Shaping a helical minibinder for a Bacillaceae nucleotidyltransferase

The target is a protein from the Bacillaceae that contains a polymerase beta nucleotidyltransferase domain. The site of interest spans helices, strands and loops, and its surface mixes aromatic and aliphatic side chains with a cluster of aspartates.

The target sequence is: MAHHRHPFFFFHLFAKNNKILLLRFCYNEEKRKGASRLPNEMETIIIQTLRPALHPFVIYLFGSAARGAMRPDSDVDIAFVSDGEPHDPYELFRLAGHLADKLGRDVDLVDLRQASTVFQAQVVSTGKAIDCRDERKRAEFEMKTLKMYVKLNEERAPVLKQITESGSIYEK

The binder has 69 residues in three helices, and starts as: SEPEEFVEAAIERLERMIERAEAAGSDPAVIEAAREGLEAVKEARESGSASLSELLGELQDLILYLKFN

The two are predicted to dock like this:
């Protein structure tokens, strides 16, 4: 019976957006072990500064630095995940200032655990992990983030599904 | 005070970022949202209706919003 649900193709289109993010997540996991095995000079400064101050289990670059698109005046965008009590916002701002002095650029330093789900998913999927002290904790955080992001998008999806269903003709 | 200096620096930085994003042709809706958020932060600061720590958090959120949009 022909109730192979036409929605499978339409879910495929909606899942295409989530699939792109999921594929980037899977790519980053495989890349984590093989790419950028030695930190460059900038990354070394970041790691040596943040480890003793914040005790993160993972540090990411995001933004232009992660894309290999830094210009001489580009900011350095850094996210980290740690355990325990939330860090004092003044400590984070002060630490960003110390890094900015050392690097000669503006620095954003983000406690990723305190960021929005959308931002967490963007960093996890498109960022570059430059340091990871605990690969199990990192994997757990990244999978939880992806699950929360997918759940968030499901709450927004009804209008997009309807539009996509009307547009499925091209897939003959 | 040090917290007040951090808030002032973050406001100035966000202002520069908004100007750069507008000059680079970023989405006008994103620019307007960032401007509205910045004005709300300035108003909250002047009225004393938010702590300096809360203002810093909002400023960081706006900076990140511009970076990802």

All structures and outcomes here are computed, so they are forecasts of binding and not measurements. Each variant is compared with the parent sequence, meaning the best design up to that point. Every replacement is in the binder.

The first variant makes Ser53→Tyr, Ile63→Met and Lys67→Tyr, all in helix 3, and is predicted to bind worse. The model cannot place the starting design on the target with any certainty, and the same holds for this variant. With no reliable contacts to compare, the decline has no structural explanation. The starting design stays as the parent sequence.

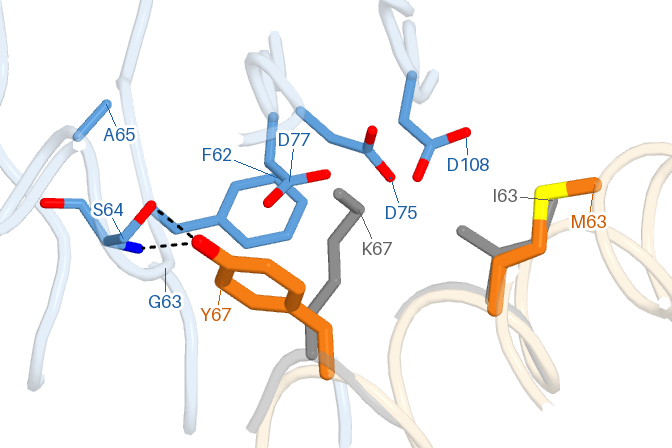
Lys67→Tyr and Ile63→Met near target Phe62, Asp75, Asp77 and Asp108, with the parent overlaid on the variant's pose, old side chains in gray, new ones in orange and target residues in blue. Each close-up shows one of several predicted models, with close polar atoms joined by dashes; the description keeps to bonds found in a majority of the models.

With Phe6→His in helix 1 and Leu64→Phe in helix 3, predicted affinity is lower. One replacement makes an aromatic position more polar, and the other swaps a branched side chain for a larger ring. The binding mode remains uncertain, so neither can be singled out, and both are dropped.

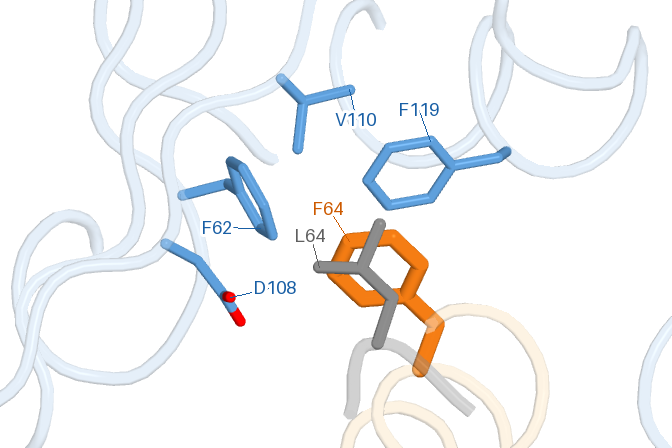
Leu64→Phe with target Phe62, Asp108, Val110 and Phe119.

Combining Pro3→Glu in helix 1 with Leu56→Ile and Phe68→Tyr in helix 3 leaves predicted binding about the same. The helix 3 replacements are conservative, but without a settled placement there is no telling whether these positions tolerate change. The parent sequence is retained.

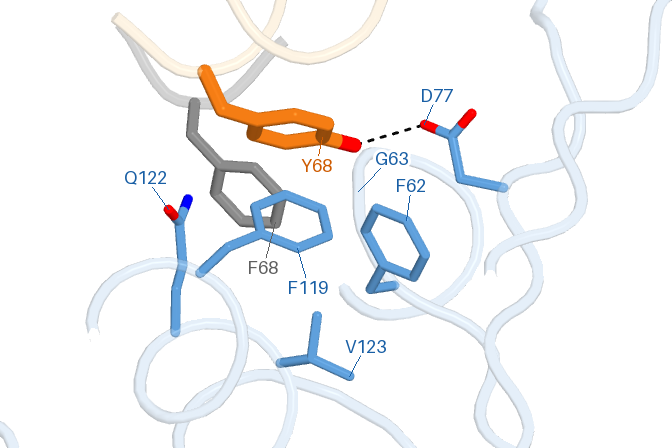
Phe68→Tyr with target Phe62, Gly63, Asp77, Phe119 and Gln122.

The variant carrying Leu64→Thr and Lys67→Arg underperforms in silico. Threonine offers less hydrophobic surface than leucine, while arginine preserves the positive charge of lysine. Again there are no dependable contacts to show which matters, and neither is kept.

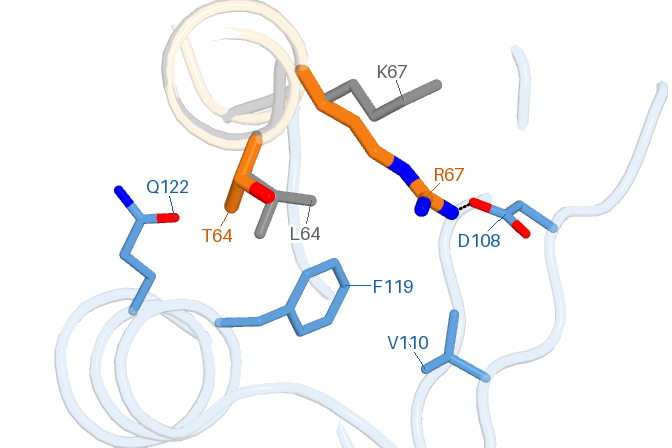
Lys67→Arg and Leu64→Thr near target Asp108, Val110, Phe119 and Gln122, with the parent overlaid on the variant's pose.

Next comes Phe6→Leu on its own, and predicted binding is stronger. The binder now takes up a well-defined position, with Leu6 resting against Tyr90 and Arg94 on a target helix. Leucine is still hydrophobic, but it is smaller than phenylalanine and has no rigid ring, which may let helix 1 settle more closely against this surface. Since nothing else changes, the gain belongs to this replacement, and the variant becomes the parent sequence.

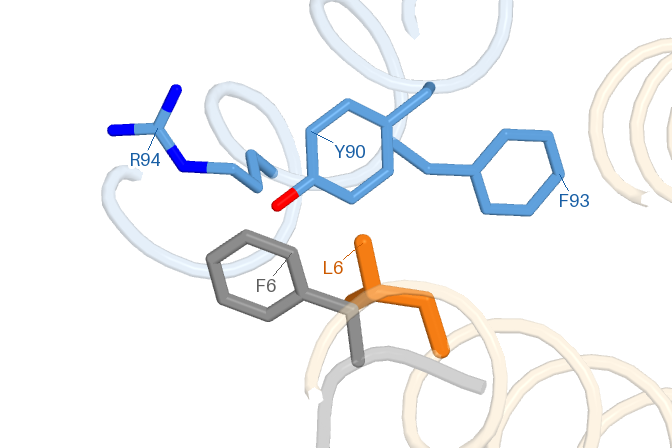
Phe6→Leu with target Tyr90, Phe93 and Arg94.

Ala10→Phe in helix 1 and Ile63→Tyr in helix 3 give a variant that is expected to be a much weaker binder. In the parent, Ala10 lies against target Phe93, and Ile63 only grazes target Asp108. With the two aromatic replacements, the model no longer finds a reliable arrangement. A ring may be too large where a methyl group already reaches the target, although Tyr63 could be equally responsible. Both are discarded.

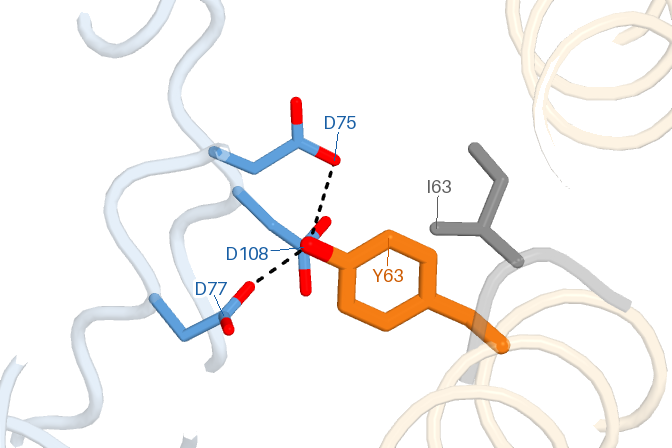
Ile63→Tyr with target Asp75, Asp77 and Asp108.

With Pro3→Ala in helix 1 and Gly57→Ala in helix 3, predicted affinity is higher. Ala3 keeps the contact that proline made with target Tyr90. Gly57 hardly reached target Pro89, whereas the methyl group of Ala57 sits against it. Alanine also favors a helix more than glycine does, so both fit and stability may contribute, though the two replacements are not tested apart.

The binder moves as well, giving up a salt bridge from its Arg16 to target Asp106 and the contacts of its Lys67 and Phe68 with target Asp77 and Gln122, respectively. Despite those losses, both alanines go forward in the parent sequence.

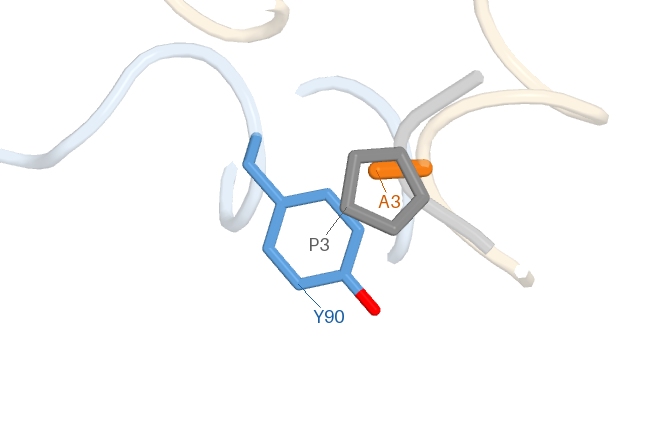
Pro3→Ala with target Tyr90.

The single replacement Gln60→Met, in the middle of helix 3, is predicted to bind worse. Gln60 does two jobs, lying against target Phe93 and forming a hydrogen bond with the backbone of target Leu109. Methionine preserves the Phe93 contact, but it has no amide and the hydrogen bond disappears. The binder shifts and its Phe68 regains target Gln122, which evidently does not compensate. The likely lesson is that an available backbone group on a strand is better served by a polar partner than by extra hydrophobic surface. Gln60 stays.

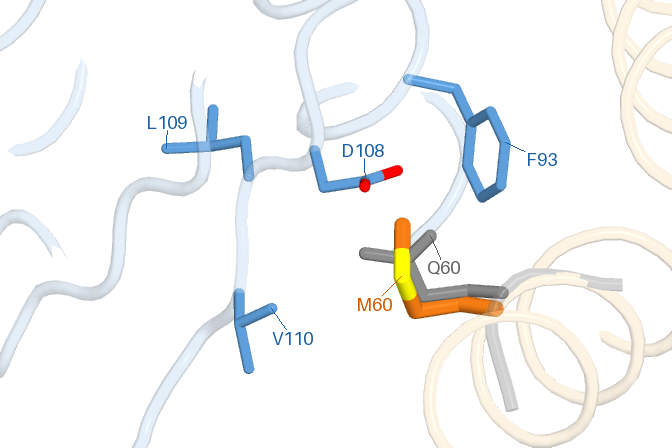
Gln60→Met with target Phe93, Asp108, Leu109 and Val110.

When Ala40→Arg in helix 2 accompanies Gln60→Met, predicted binding is much weaker. Met60 again keeps target Phe93 and loses the bond to Leu109. Position 40 has no lasting contact with the target as either residue. The binder moves, bringing its Lys67 to target Asp77 and its Phe68 to target Gln122, yet the decline is larger than with Met60 alone. The contacts do not explain that difference, and the variant is set aside.

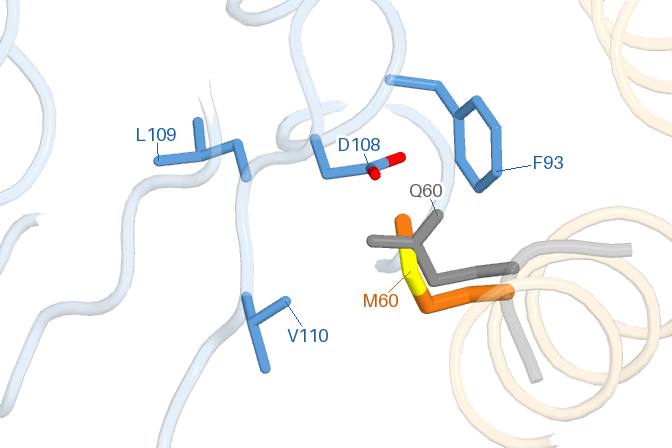
Gln60→Met, in the variant that also has Arg40, with target Phe93, Asp108, Leu109 and Val110.

Pairing Gln60→Met with Leu64→Ser gives a far lower predicted affinity. In the parent, Leu64 covers a hydrophobic patch formed by target Val110 and Phe119. Serine is too short and polar to do the same, and the variant has no trustworthy placement at all. Met60 alone still allowed one, so losing the leucine probably accounts for the additional damage. The parent sequence is unchanged.

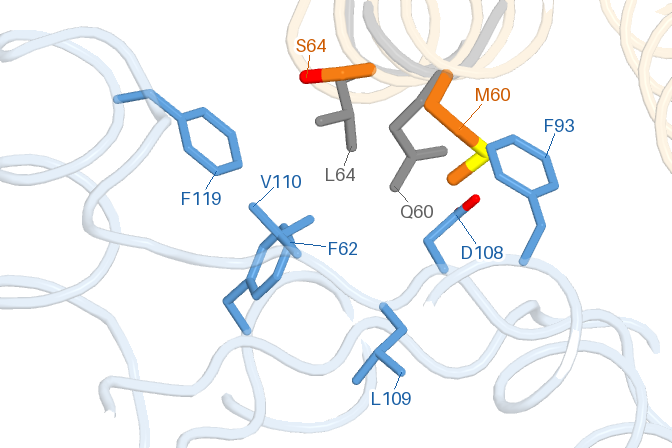
Leu64→Ser and Gln60→Met near target Phe93, Leu109, Val110 and Phe119, with the variant overlaid on the parent's pose.

The helix 1 replacements Leu6→Met and Ala10→Leu underperform in silico by a wide margin. In this parent, Leu6 touches target Tyr90, Phe93 and Arg94, while Met6 retains only the aromatic residues. Leu10 meets Phe93 as alanine did. The binder is displaced, so its Glu2 leaves target Arg94, its Ser53 loses a hydrogen bond to target Asp88, and its Ala57 leaves target Pro89.

At the far end, binder Lys67 and Phe68 pick up target Asp77 and Gln122, again without rescuing the variant. Extra bulk at position 10 may push the binder away from the target helix, which would also fit the Phe10 result, but neither variant isolates it. Leu6 and Ala10 remain.

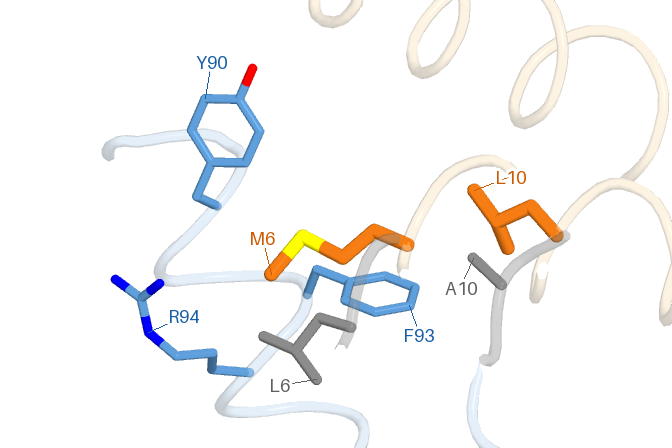
Leu6→Met and Ala10→Leu with target Tyr90, Phe93 and Arg94.

With Glu2→Asp in helix 1 and Leu64→Glu in helix 3, the design is predicted to bind much worse. The parent's Glu2 hydrogen-bonds to target Tyr90 and lies along Tyr90 and Arg94, and the shorter aspartate may not reach as well. Glu64 would put a negative charge on the Val110 and Phe119 patch, close to target Asp108. Either could explain why the modelled complex becomes uncertain, although the result echoes Ser64. Neither is carried forward.

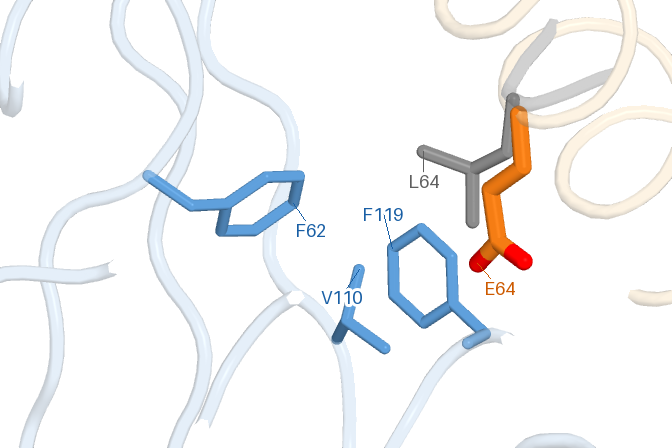
Leu64→Glu near target Phe62, Val110 and Phe119, with the variant overlaid on the parent's pose.

Ala34→Thr in helix 2 and Asp61→Ala in helix 3 together outperform the parent in silico. Neither position makes persistent contact with the target, before or after. The binder nevertheless adjusts, so that its Leu64 also reaches target Asp108 and its Phe68 meets target Asp77. Removing a negative charge may ease the approach of helix 3 to an aspartate-rich surface, but this is an inference, and Thr34 could contribute too. Both join the parent sequence.

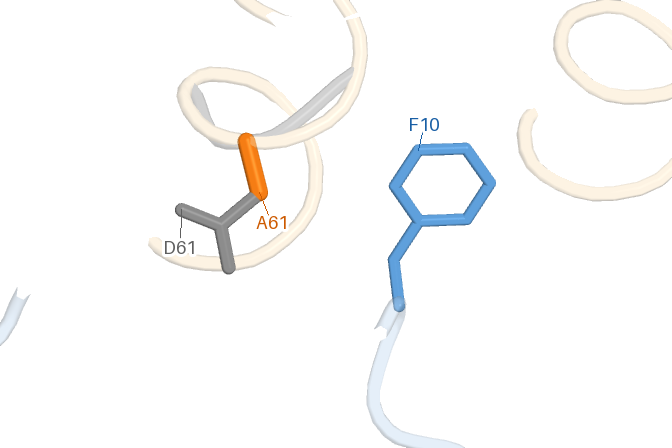
Asp61→Ala near target Phe10, with the parent overlaid on the variant's pose.

Another variant combines Ala40→Arg in helix 2, Ala50→Gln in the following loop and Leu52→Pro at the start of helix 3, and is expected to be a stronger binder. Ala40 just brushed target Phe8, while none of the new residues holds a consistent contact. The binder repositions, but the contacts do not account for the gain. Proline is often well tolerated in the first turn of a helix and might steady this junction. Arg40 also appeared in the poor Met60 combination, so its own effect is unresolved. All three are adopted into the parent sequence.

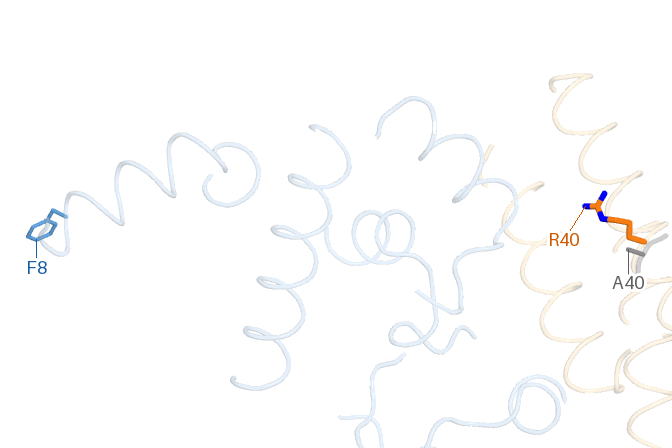
Ala40→Arg with target Phe8.

For Arg13→Asp in helix 1, with Ala57→Ser and Tyr65→Ala in helix 3, predicted binding is far weaker. The parent's Arg13 forms salt bridges with target Asp75, Asp106 and Asp108. Asp13 loses them all and brings a like charge toward that acidic cluster. Ser57 still touches target Pro89, and position 65 makes no regular contact in either form. As the binder shifts, its Ser53 meets Pro89 and its Leu6 loses target Phe93. The charge reversal is the most plausible cause, though it is not tested alone, and the parent sequence stands.

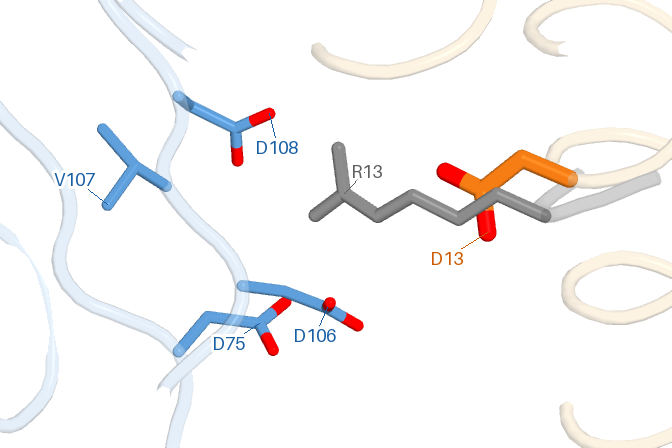
Arg13→Asp with target Asp75, Asp106, Val107 and Asp108.

The combination of Glu2→Arg and Leu6→Phe in helix 1 with Ser53→Thr in helix 3 has a much lower predicted affinity. Arg2 stays against target Tyr90 but loses the hydrogen bond, and it puts a positive charge near target Arg94. Phe6 touches Tyr90 and Arg94 but misses Phe93, consistent with the earlier advantage of leucine. Thr53 leans on target Pro89 and gives up serine's hydrogen bond to Asp88. Each replacement sacrifices an interaction, so the blame cannot be apportioned, and none is kept.

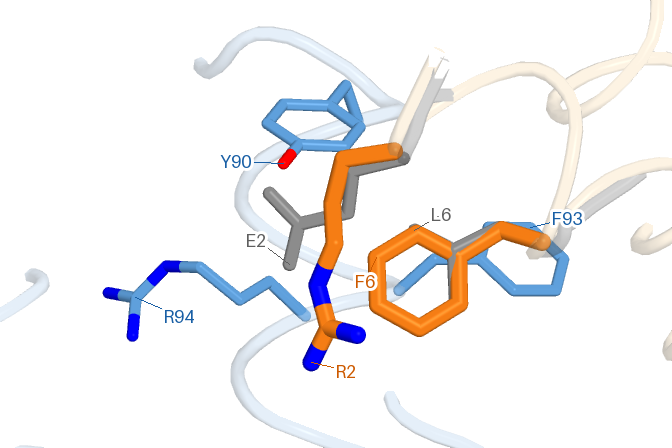
Leu6→Phe and Glu2→Arg with target Tyr90, Phe93 and Arg94.

The best design overall therefore carries Pro3→Ala, Phe6→Leu, Ala34→Thr, Ala40→Arg, Ala50→Gln, Leu52→Pro, Gly57→Ala and Asp61→Ala. It is predicted to bind far better than the starting design, and its interface is modelled with confidence.

Its sequence is: SEAEELVEAAIERLERMIERAEAAGSDPAVIEATREGLERVKEARESGSQSPSELLAELQALILYLKFN

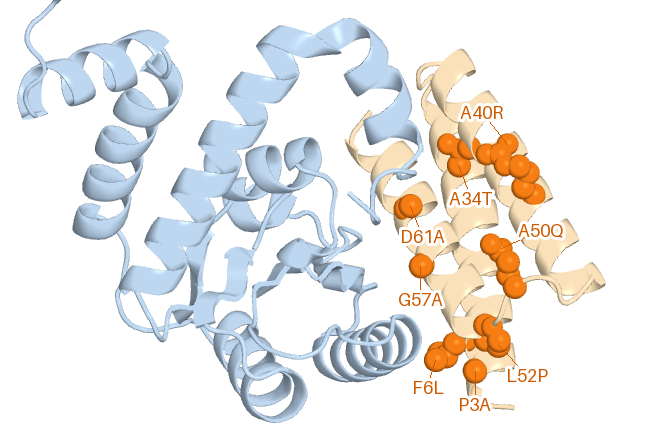
The whole final complex, with the target in pale blue, the binder in pale orange and the side chains that differ from the start as orange spheres.

The predictions favor a binder that meets this target with helices 1 and 3. Around target Pro89, Tyr90, Phe93 and Arg94, they favor compact hydrophobic side chains: leucine at binder position 6 and alanine at 3, 10 and 57, with Leu56 also lying against the aromatic rings. Further along, binder Leu64 covers target Val110 and Phe119, and binder Phe68 rests on target Phe62, Gly63 and Asp77.

The target's aspartate cluster appears to want positive charge. Binder Arg13 pairs with Asp75, Asp106 and Asp108, and binder Lys67 with Asp75, Asp77 and Asp108. Hydrogen bonds complete the interface, from binder Glu2 to target Tyr90, Ser53 to target Asp88, and Gln60 to the backbone of target Leu109.

The most direct evidence supports leucine over phenylalanine at position 6 and glutamine over methionine at 60. The combined variants further suggest avoiding bulk at 10, a polar or charged side chain at 64, negative charge at 13, and replacements at 2 or 53 that trade away a hydrogen bond.